The target is a metal dependent phosphohydrolase from Bacillota.

Target sequence: MIRLEDVQQNPEVEVLMRKVHEYLSTMLAITHDEEHARHVASLSYRILKVLGYPEREAELAAIAGYMHDIGNVVNRYEHGRSGALIAFHLLLRMGMPPEEIATVIAAIGNHEERSGTAVSNVAAAVILADKSNVHYTRVRKEDEATFTTRDRVNYAARESYLEADPERKEIVMNLKIDTTICSVMEYFEIFMTKMLLCRRAANFLNCRFGLVINGSRFL

Starting minibinder sequence: MNSPERRVMELLRMLDKYGNGRVYRQLHDAYAEAKRTGSEDAVVRLVYLEFYANDLQDEYEAADRARQ

Structure prediction before any mutation:
Amino acid sequence: MIRLEDVQQNPEVEVLMRKVHEYLSTMLAITHDEEHARHVASLSYRILKVLGYPEREAELAAIAGYMHDIGNVVNRYEHGRSGALIAFHLLLRMGMPPEEIATVIAAIGNHEERSGTAVSNVAAAVILADKSNVHYTRVRKEDEATFTTRDRVNYAARESYLEADPERKEIVMNLKIDTTICSVMEYFEIFMTKMLLCRRAANFLNCRFGLVINGSRFL
Amino acid sequence: MNSPERRVMELLRMLDKYGNGRVYRQLHDAYAEAKRTGSEDAVVRLVYLEFYANDLQDEYEAADRARQ
């Protein structure tokens, strides 16, 4: 049985994940480092466990969440697709069963908001975990005068977390945004498409998707 | 690049294509109000209508596929 720690300790995975960080750092992009990968892995796992899904399914979500950005080693554009193929080869070499490989790579390949679909519980969990990781500490640029709208929205995010409630069948994304840095309207300029994908992912898990910003309910 | 204006205009074109004049007007007016005032209530209404129009788009496109 291939576990998250086996993936994390794999030398090939370690090298590729480190190179993703190096390449994106030279581009002054939002961070895609080990911390982000571990966060998405942990939250993907927790979402499925809280909602009562089997332990192995939650672990496959953690593996997919950890590897979901690995395709950035090739190119930022369509990194879900390239990442899915990279993960396929690595997991096959590690001896993961074909059915589990298919589950993991589908989640990786479907996590991008323009082309992705929540095709499984694992895919849905990864989408939700990934799209909720918005925080000012992810902005690598130091000079605010060069901030794009996307940079300002990320920089304005002071708190972001998901709460899954199996009794109410609801998954709520909670955000605290410093509106002196960006307006809520500007938040939706950047993130509306991501929130639409999150709603579809929550619906796949038989949950409503809620969105609370600065204490106000938007969805 | 999906600006809020472009995103709303695409939904308005879709609603017009499928003949939903009522939601078309609601979305158009909600966007105009949110831009004009910037009020939280106006933005909340706009966001709800954008999600609703996206659901309608999925419904309409599913119905079109079923007719093929």

All structures and effects on binding described here came from computational prediction, and none was measured in a laboratory.

The first variant carried Val44Arg, which was predicted to help binding. On the binder's third helix, valine had only rested against the target's Phe218. Arginine kept that contact and added hydrogen bonds to Ser216 and the backbone of Arg217, so its longer reach and polar tip probably suited this target strand. This variant became the parent.

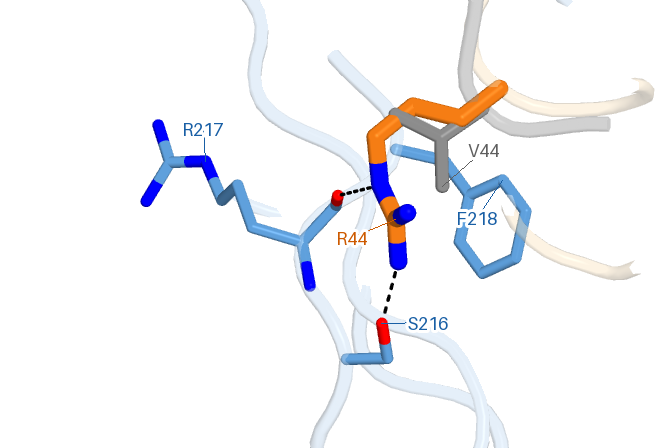
Val44Arg, with the old side chain in gray, the new one in orange, and target residues Ser216, Arg217 and Phe218 in blue. In every panel, a dashed line is a polar contact in that particular model; the discussion ignores those that don't recur across predictions.

Relative to the parent, Asp58Glu seemed to leave predicted complex formation unaffected. Either acid at this third-helix position formed a salt bridge with the target's Arg200, so the extra methylene apparently added nothing to the charge pairing. Asp58 stayed.

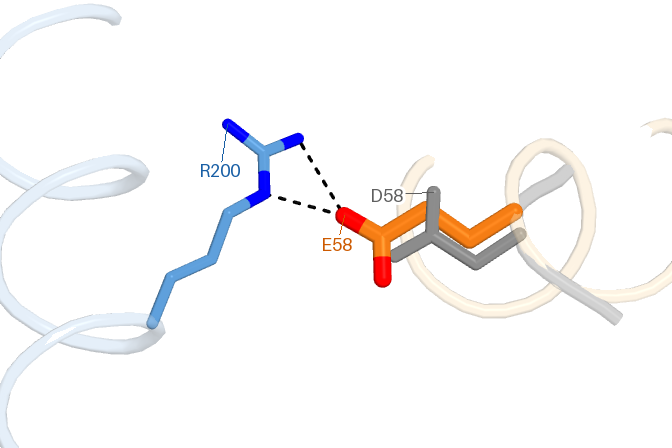
Asp58Glu beside the target's Arg200.

The Pro4Leu/Tyr48Gln variant was predicted to bind more strongly. In the first helix, proline had touched only the target's Glu189, whereas leucine also reached the hydrophobic Met185, Phe188 and Met192. In the third helix, Tyr48 had no steady partner, while glutamine hydrogen-bonded to the backbone of the target's Phe218. Either edit could have supplied the gain, and both were carried forward.

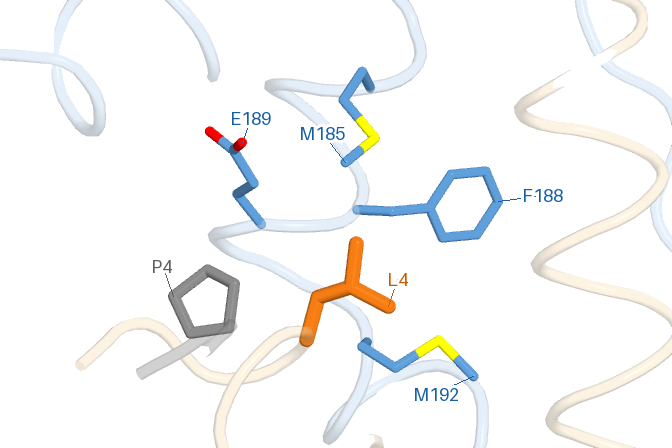
Pro4Leu with target residues Met185, Phe188, Glu189 and Met192.

Modelled engagement of the target waned sharply with Val43Phe. This third-helix valine had sat against the target's Met185, Phe188 and Phe218. Phenylalanine traded Phe218 for Val184, and the binder's Leu4 lost touch with the target's Phe188 and Glu189. The ring may have been too bulky to let neighboring binder residues settle, and the edit was dropped.

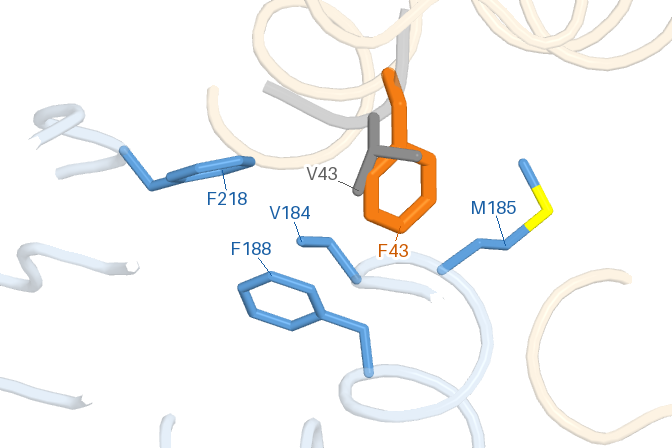
Val43Phe among the target's Val184, Met185, Phe188 and Phe218.

Next came Val47Thr, which hurt predicted binding badly. Valine, in the third helix, had nestled against the target's Phe188 and Leu219. The variant could not be placed on the target with confidence, so there were no new contacts to compare. Since threonine is close to valine in size, the likely problem was putting a hydroxyl into a hydrophobic spot. Val47 was retained.

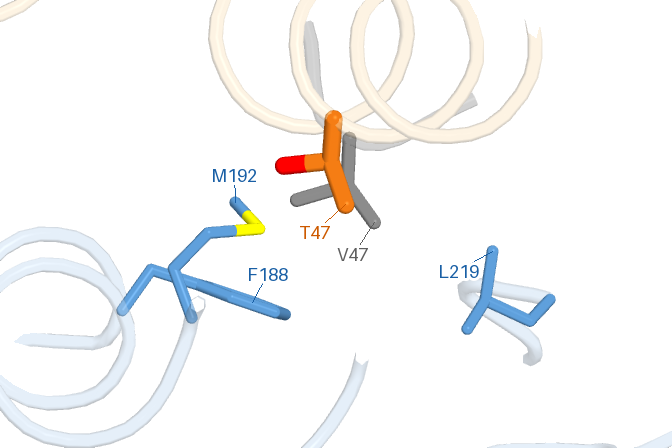
Val47Thr with the target's Phe188, Met192 and Leu219.

Compared with the parent, Ala34Tyr appeared to disfavor complex formation in the model. Both side chains touched the target's Met185 from the second helix, but with tyrosine the binder's Asn2 and Ser3 lost contacts with the target's Glu189, and Leu4 came away from the target's Phe188. The added bulk may have nudged the binder's N-terminal end out of place. Alanine stayed.

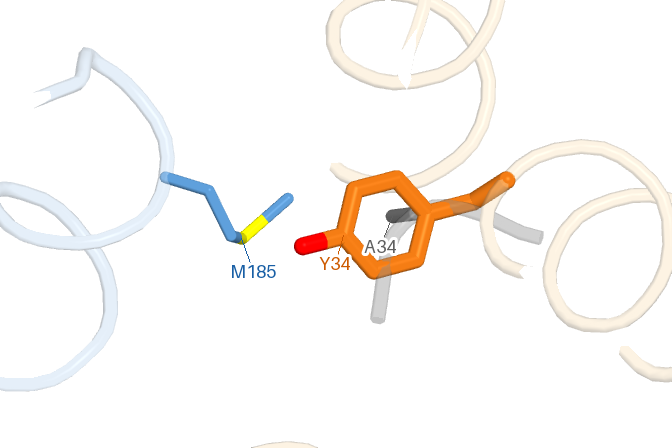
Ala34Tyr next to the target's Met185.

The Arg44Lys variant was expected to bind about as strongly as the parent. Lysine preserved the hydrogen bond to the target's Ser216 and the contact with Phe218, though it missed the Arg217 backbone. That suggested either long, basic side chain could serve here. The parent kept arginine.

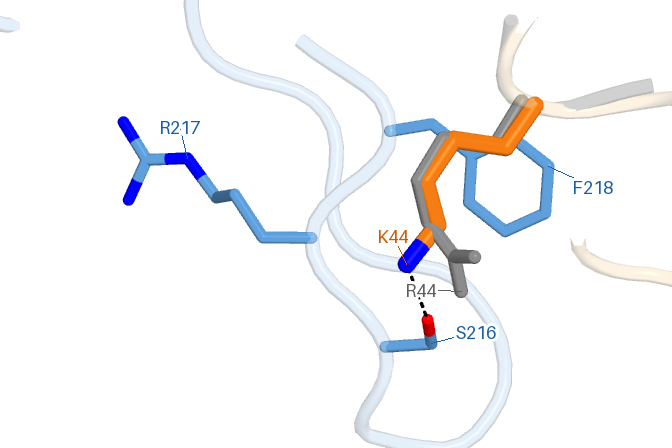
Arg44Lys alongside target residues Ser216, Arg217 and Phe218.

Predicted engagement persisted essentially unchanged with Arg6Ala. In the first helix, arginine had lain near the like-charged Arg114 of the target, while alanine made no lasting contact. Any repulsion between those arginines was presumably minor, and the edit was not kept.

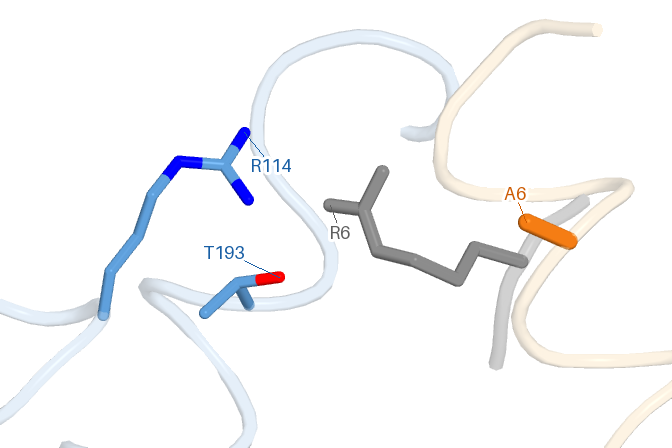
Arg6Ala with the target's Arg114 and Thr193.

Binding was computed for Asn2Leu/Val43Trp, and the pair hurt it severely. In the binder's N-terminal loop, Asn2 had leaned on the target's Glu189, which leucine only grazed. Tryptophan kept Val43's contact with the target's Met185 but lost Phe188 and Phe218, and the binder shifted on the target. Crowding at position 43 would fit the phenylalanine result, although the edits were not separated. Neither was adopted.

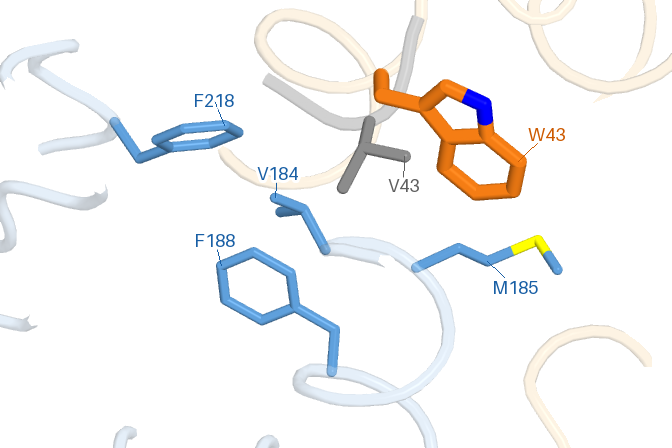
Val43Trp among target residues Val184, Met185, Phe188 and Phe218.

Against the parent, Leu4Arg/Phe51Leu seemed to strongly disfavor the modelled complex. Arg4 touched only the target's Glu189, giving up Met185, Phe188 and Met192. In the third helix, Leu51 still met the target's Met192, Met195, Leu196, Arg199 and Leu219, but the hydrogen bond from its backbone to Arg199 was gone. Lost hydrophobic contact at position 4, poorer filling at position 51, or both could have been responsible. The parent stood.

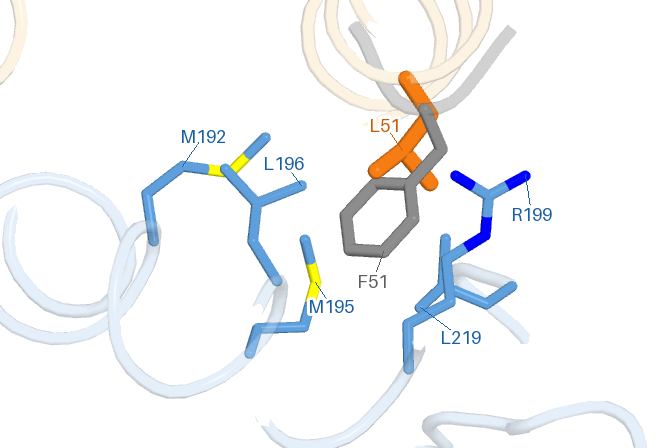
Phe51Leu with the target's Met192, Met195, Leu196, Arg199 and Leu219.

The Leu4Gln/Arg44Lys variant was predicted to bind about as well as the parent. Glutamine held on to the target's Met185 and Glu189 but not Phe188 or Met192, while lysine this time reproduced all of arginine's contacts. The binder's Arg7 gained hydrogen bonds to the target backbone at Phe188 and Glu189, which may have offset the lost packing. Neither edit went forward.

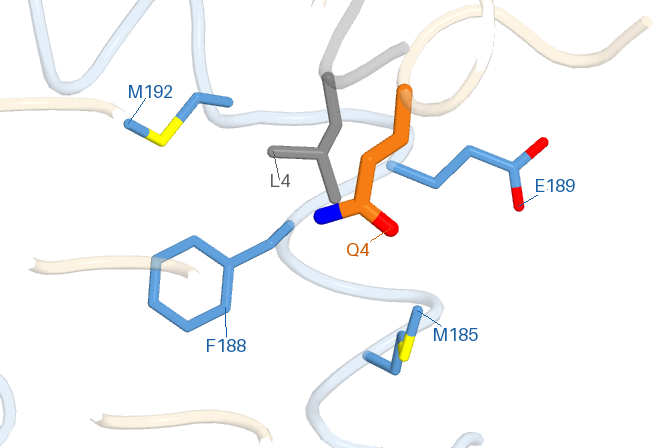
Leu4Gln beside the target's Met185, Phe188, Glu189 and Met192.

With Arg7Ser, computed engagement of the target intensified. This first-helix arginine had lain against the target's Leu196, but also close to the positive Arg200. Serine only brushed Met192, Thr193 and Leu196, while the binder's Ser3 gained a contact with the target's Ile190 and a hydrogen bond to its Met192 backbone. Shedding bulk, and perhaps charge repulsion, probably let the helix sit better. This became the new parent.

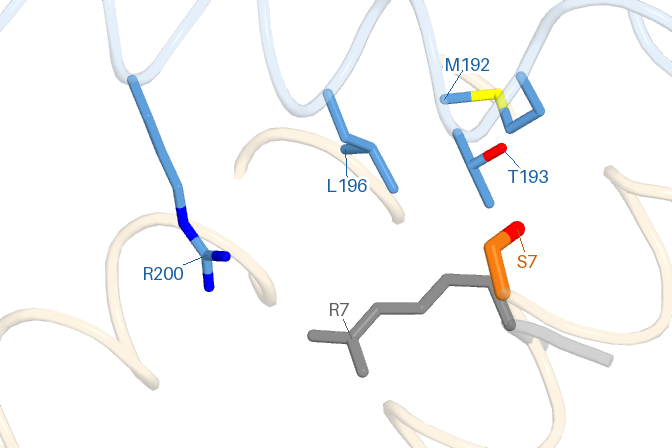
Arg7Ser with target residues Met192, Thr193, Leu196 and Arg200.

Val43Phe was evaluated on this new parent, where it greatly hurt predicted binding. Valine had touched the target's Met185 and Phe188, and phenylalanine added Val184 and Phe218. However, the binder's Leu4 lost the target's Met185 and Phe188, and its Glu40 lost the target's Phe218. The larger residue seemingly gained contacts at its neighbors' expense, so valine stayed.

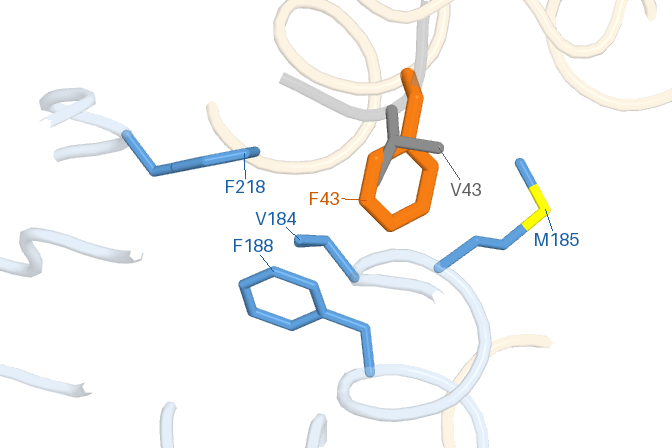
Val43Phe with Val184, Met185, Phe188 and Phe218 of the target.

Relative to the parent, Ser7Tyr appeared to disfavor predicted complex formation. Tyrosine made firmer contact with the target's Leu196 than serine had, but the binder's Ser3 lost its hydrogen bond to the target's Met192 backbone. Because tyrosine is uncharged, this pointed to size as a liability it shared with arginine. Ser7 remained.

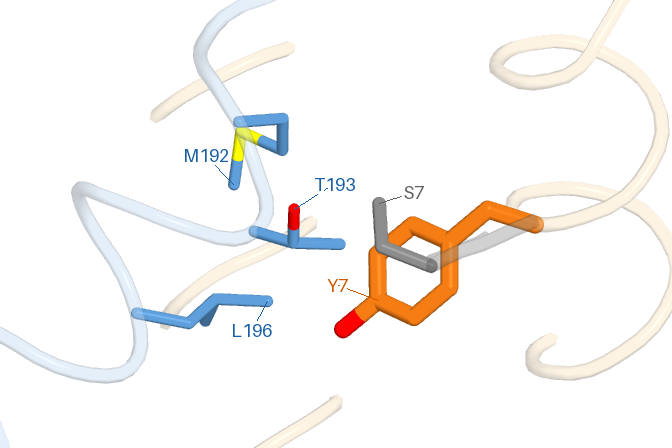
Ser7Tyr near the target's Met192, Thr193 and Leu196.

The Leu4Val variant was expected to bind roughly as strongly as the parent. Valine no longer reached the target's Met185 but kept Phe188, Glu189 and Met192, and the binder's Ser3 picked up packing against the latter two. A smaller branched side chain was apparently sufficient, though leucine stayed in the parent.

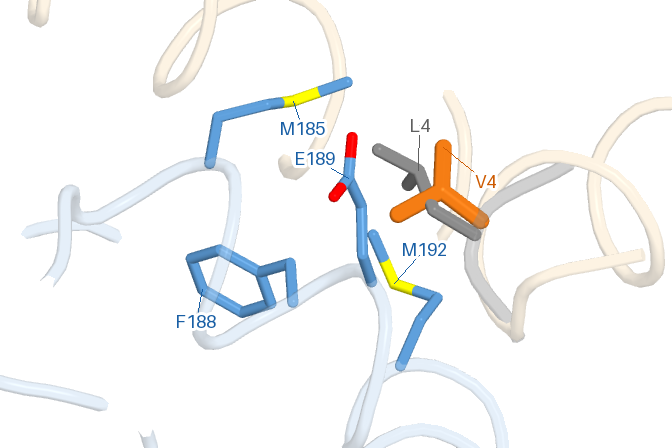
Leu4Val with the target's Met185, Phe188, Glu189 and Met192.

Modelled engagement grew stronger with Glu50Asp. Both acids lay against the target's Met192 from the third helix, so the local contacts did not explain the gain. Farther away, the binder's Ser3 exchanged its hydrogen bonds with the target's Thr193 for bonds to the backbone of Phe188, Glu189 and Ile190. The shorter acid may have permitted that rearrangement, and Asp50 was carried forward.

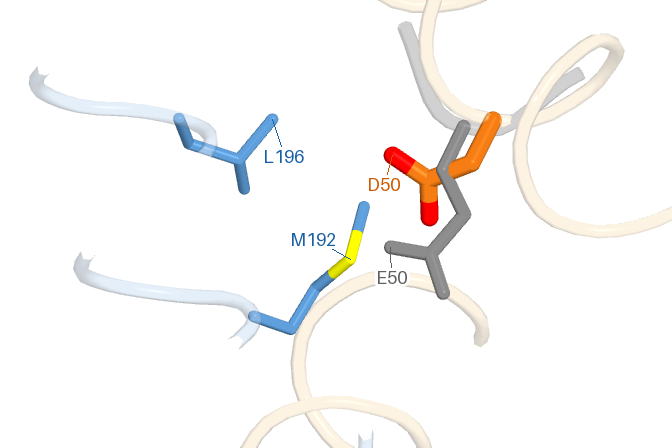
Glu50Asp beside target residues Met192 and Leu196.

Binding was then modelled for Leu4Met, which weakened it. Methionine kept leucine's contacts with the target's Met185, Phe188 and Met192 but lost Glu189. The binder's Ser3 also gave up its newly gained hydrogen bonds and returned to the target's Thr193. Methionine's shape may have unsettled the start of the helix despite its hydrophobicity. Leucine was kept.

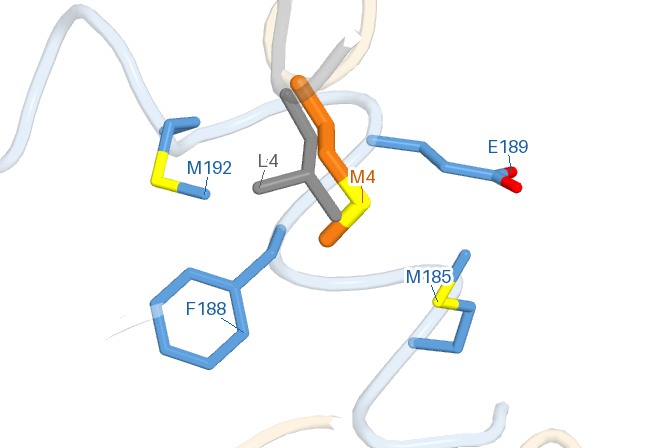
Leu4Met among the target's Met185, Phe188, Glu189 and Met192.

Compared with the parent, Gln48Arg seemed to make little difference to predicted complex formation. Arginine retained the hydrogen bond to the target's Phe218 backbone, added one to the Arg217 backbone and rested against Phe218. The extra contacts brought no clear benefit, perhaps because ordering a long, flexible side chain has a cost. Gln48 stayed.

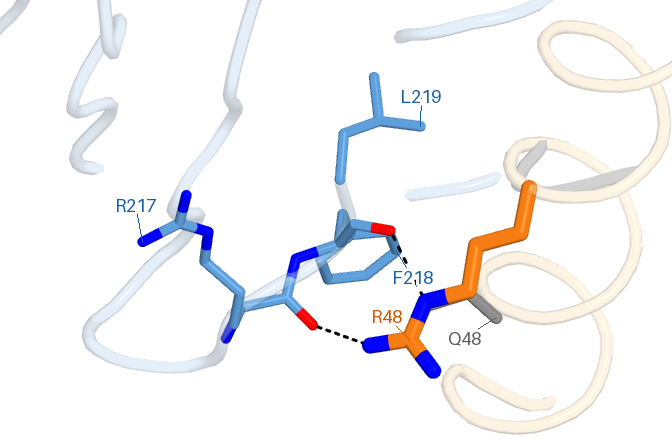
Gln48Arg along the target's Arg217, Phe218 and Leu219.

The best design overall was Pro4Leu/Arg7Ser/Val44Arg/Tyr48Gln/Glu50Asp. It was predicted to bind far better than the starting design, with a confidently modelled interface.

Final sequence: MNSLERSVMELLRMLDKYGNGRVYRQLHDAYAEAKRTGSEDAVRRLVQLDFYANDLQDEYEAADRARQ

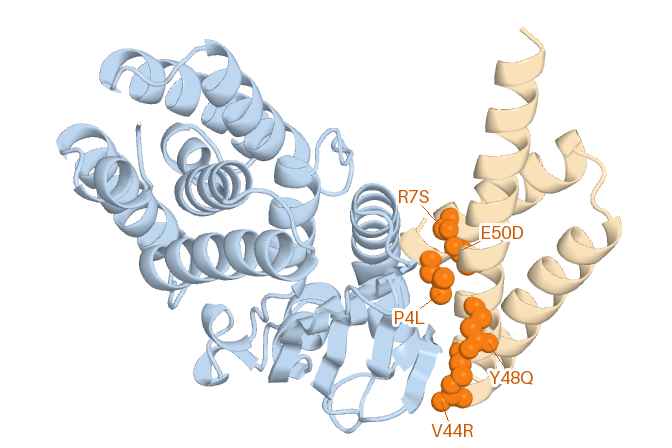
The whole final complex, with the target in pale blue, the binder in pale orange and the side chains that differ from the start as orange spheres.

Taken together, the predictions favored a binder that covered the target's hydrophobic surface around Met185, Phe188, Met192 and Leu219 with its own Leu4, Val43, Val47 and Phe51. Position 4 also accepted valine, or glutamine alongside Lys44. Along the target strand from Ser216 to Phe218, the favored designs had long hydrogen-bond donors: arginine or lysine at binder position 44, and glutamine or arginine at 48. Short side chains were preferred at 7 (serine) and 50 (aspartate), plausibly because they let the binder's Ser3 bond to the target backbone. In the final model, the binder's Asp55 and Asp58 both paired with the target's Arg199.

The predictions argued against aromatic bulk at binder positions 7, 34 and especially 43, a polar threonine at 47, methionine at 4, and the Leu4Arg/Phe51Leu combination. They favored side chains that fit their own site while leaving the binder's N-terminal end seated on the target.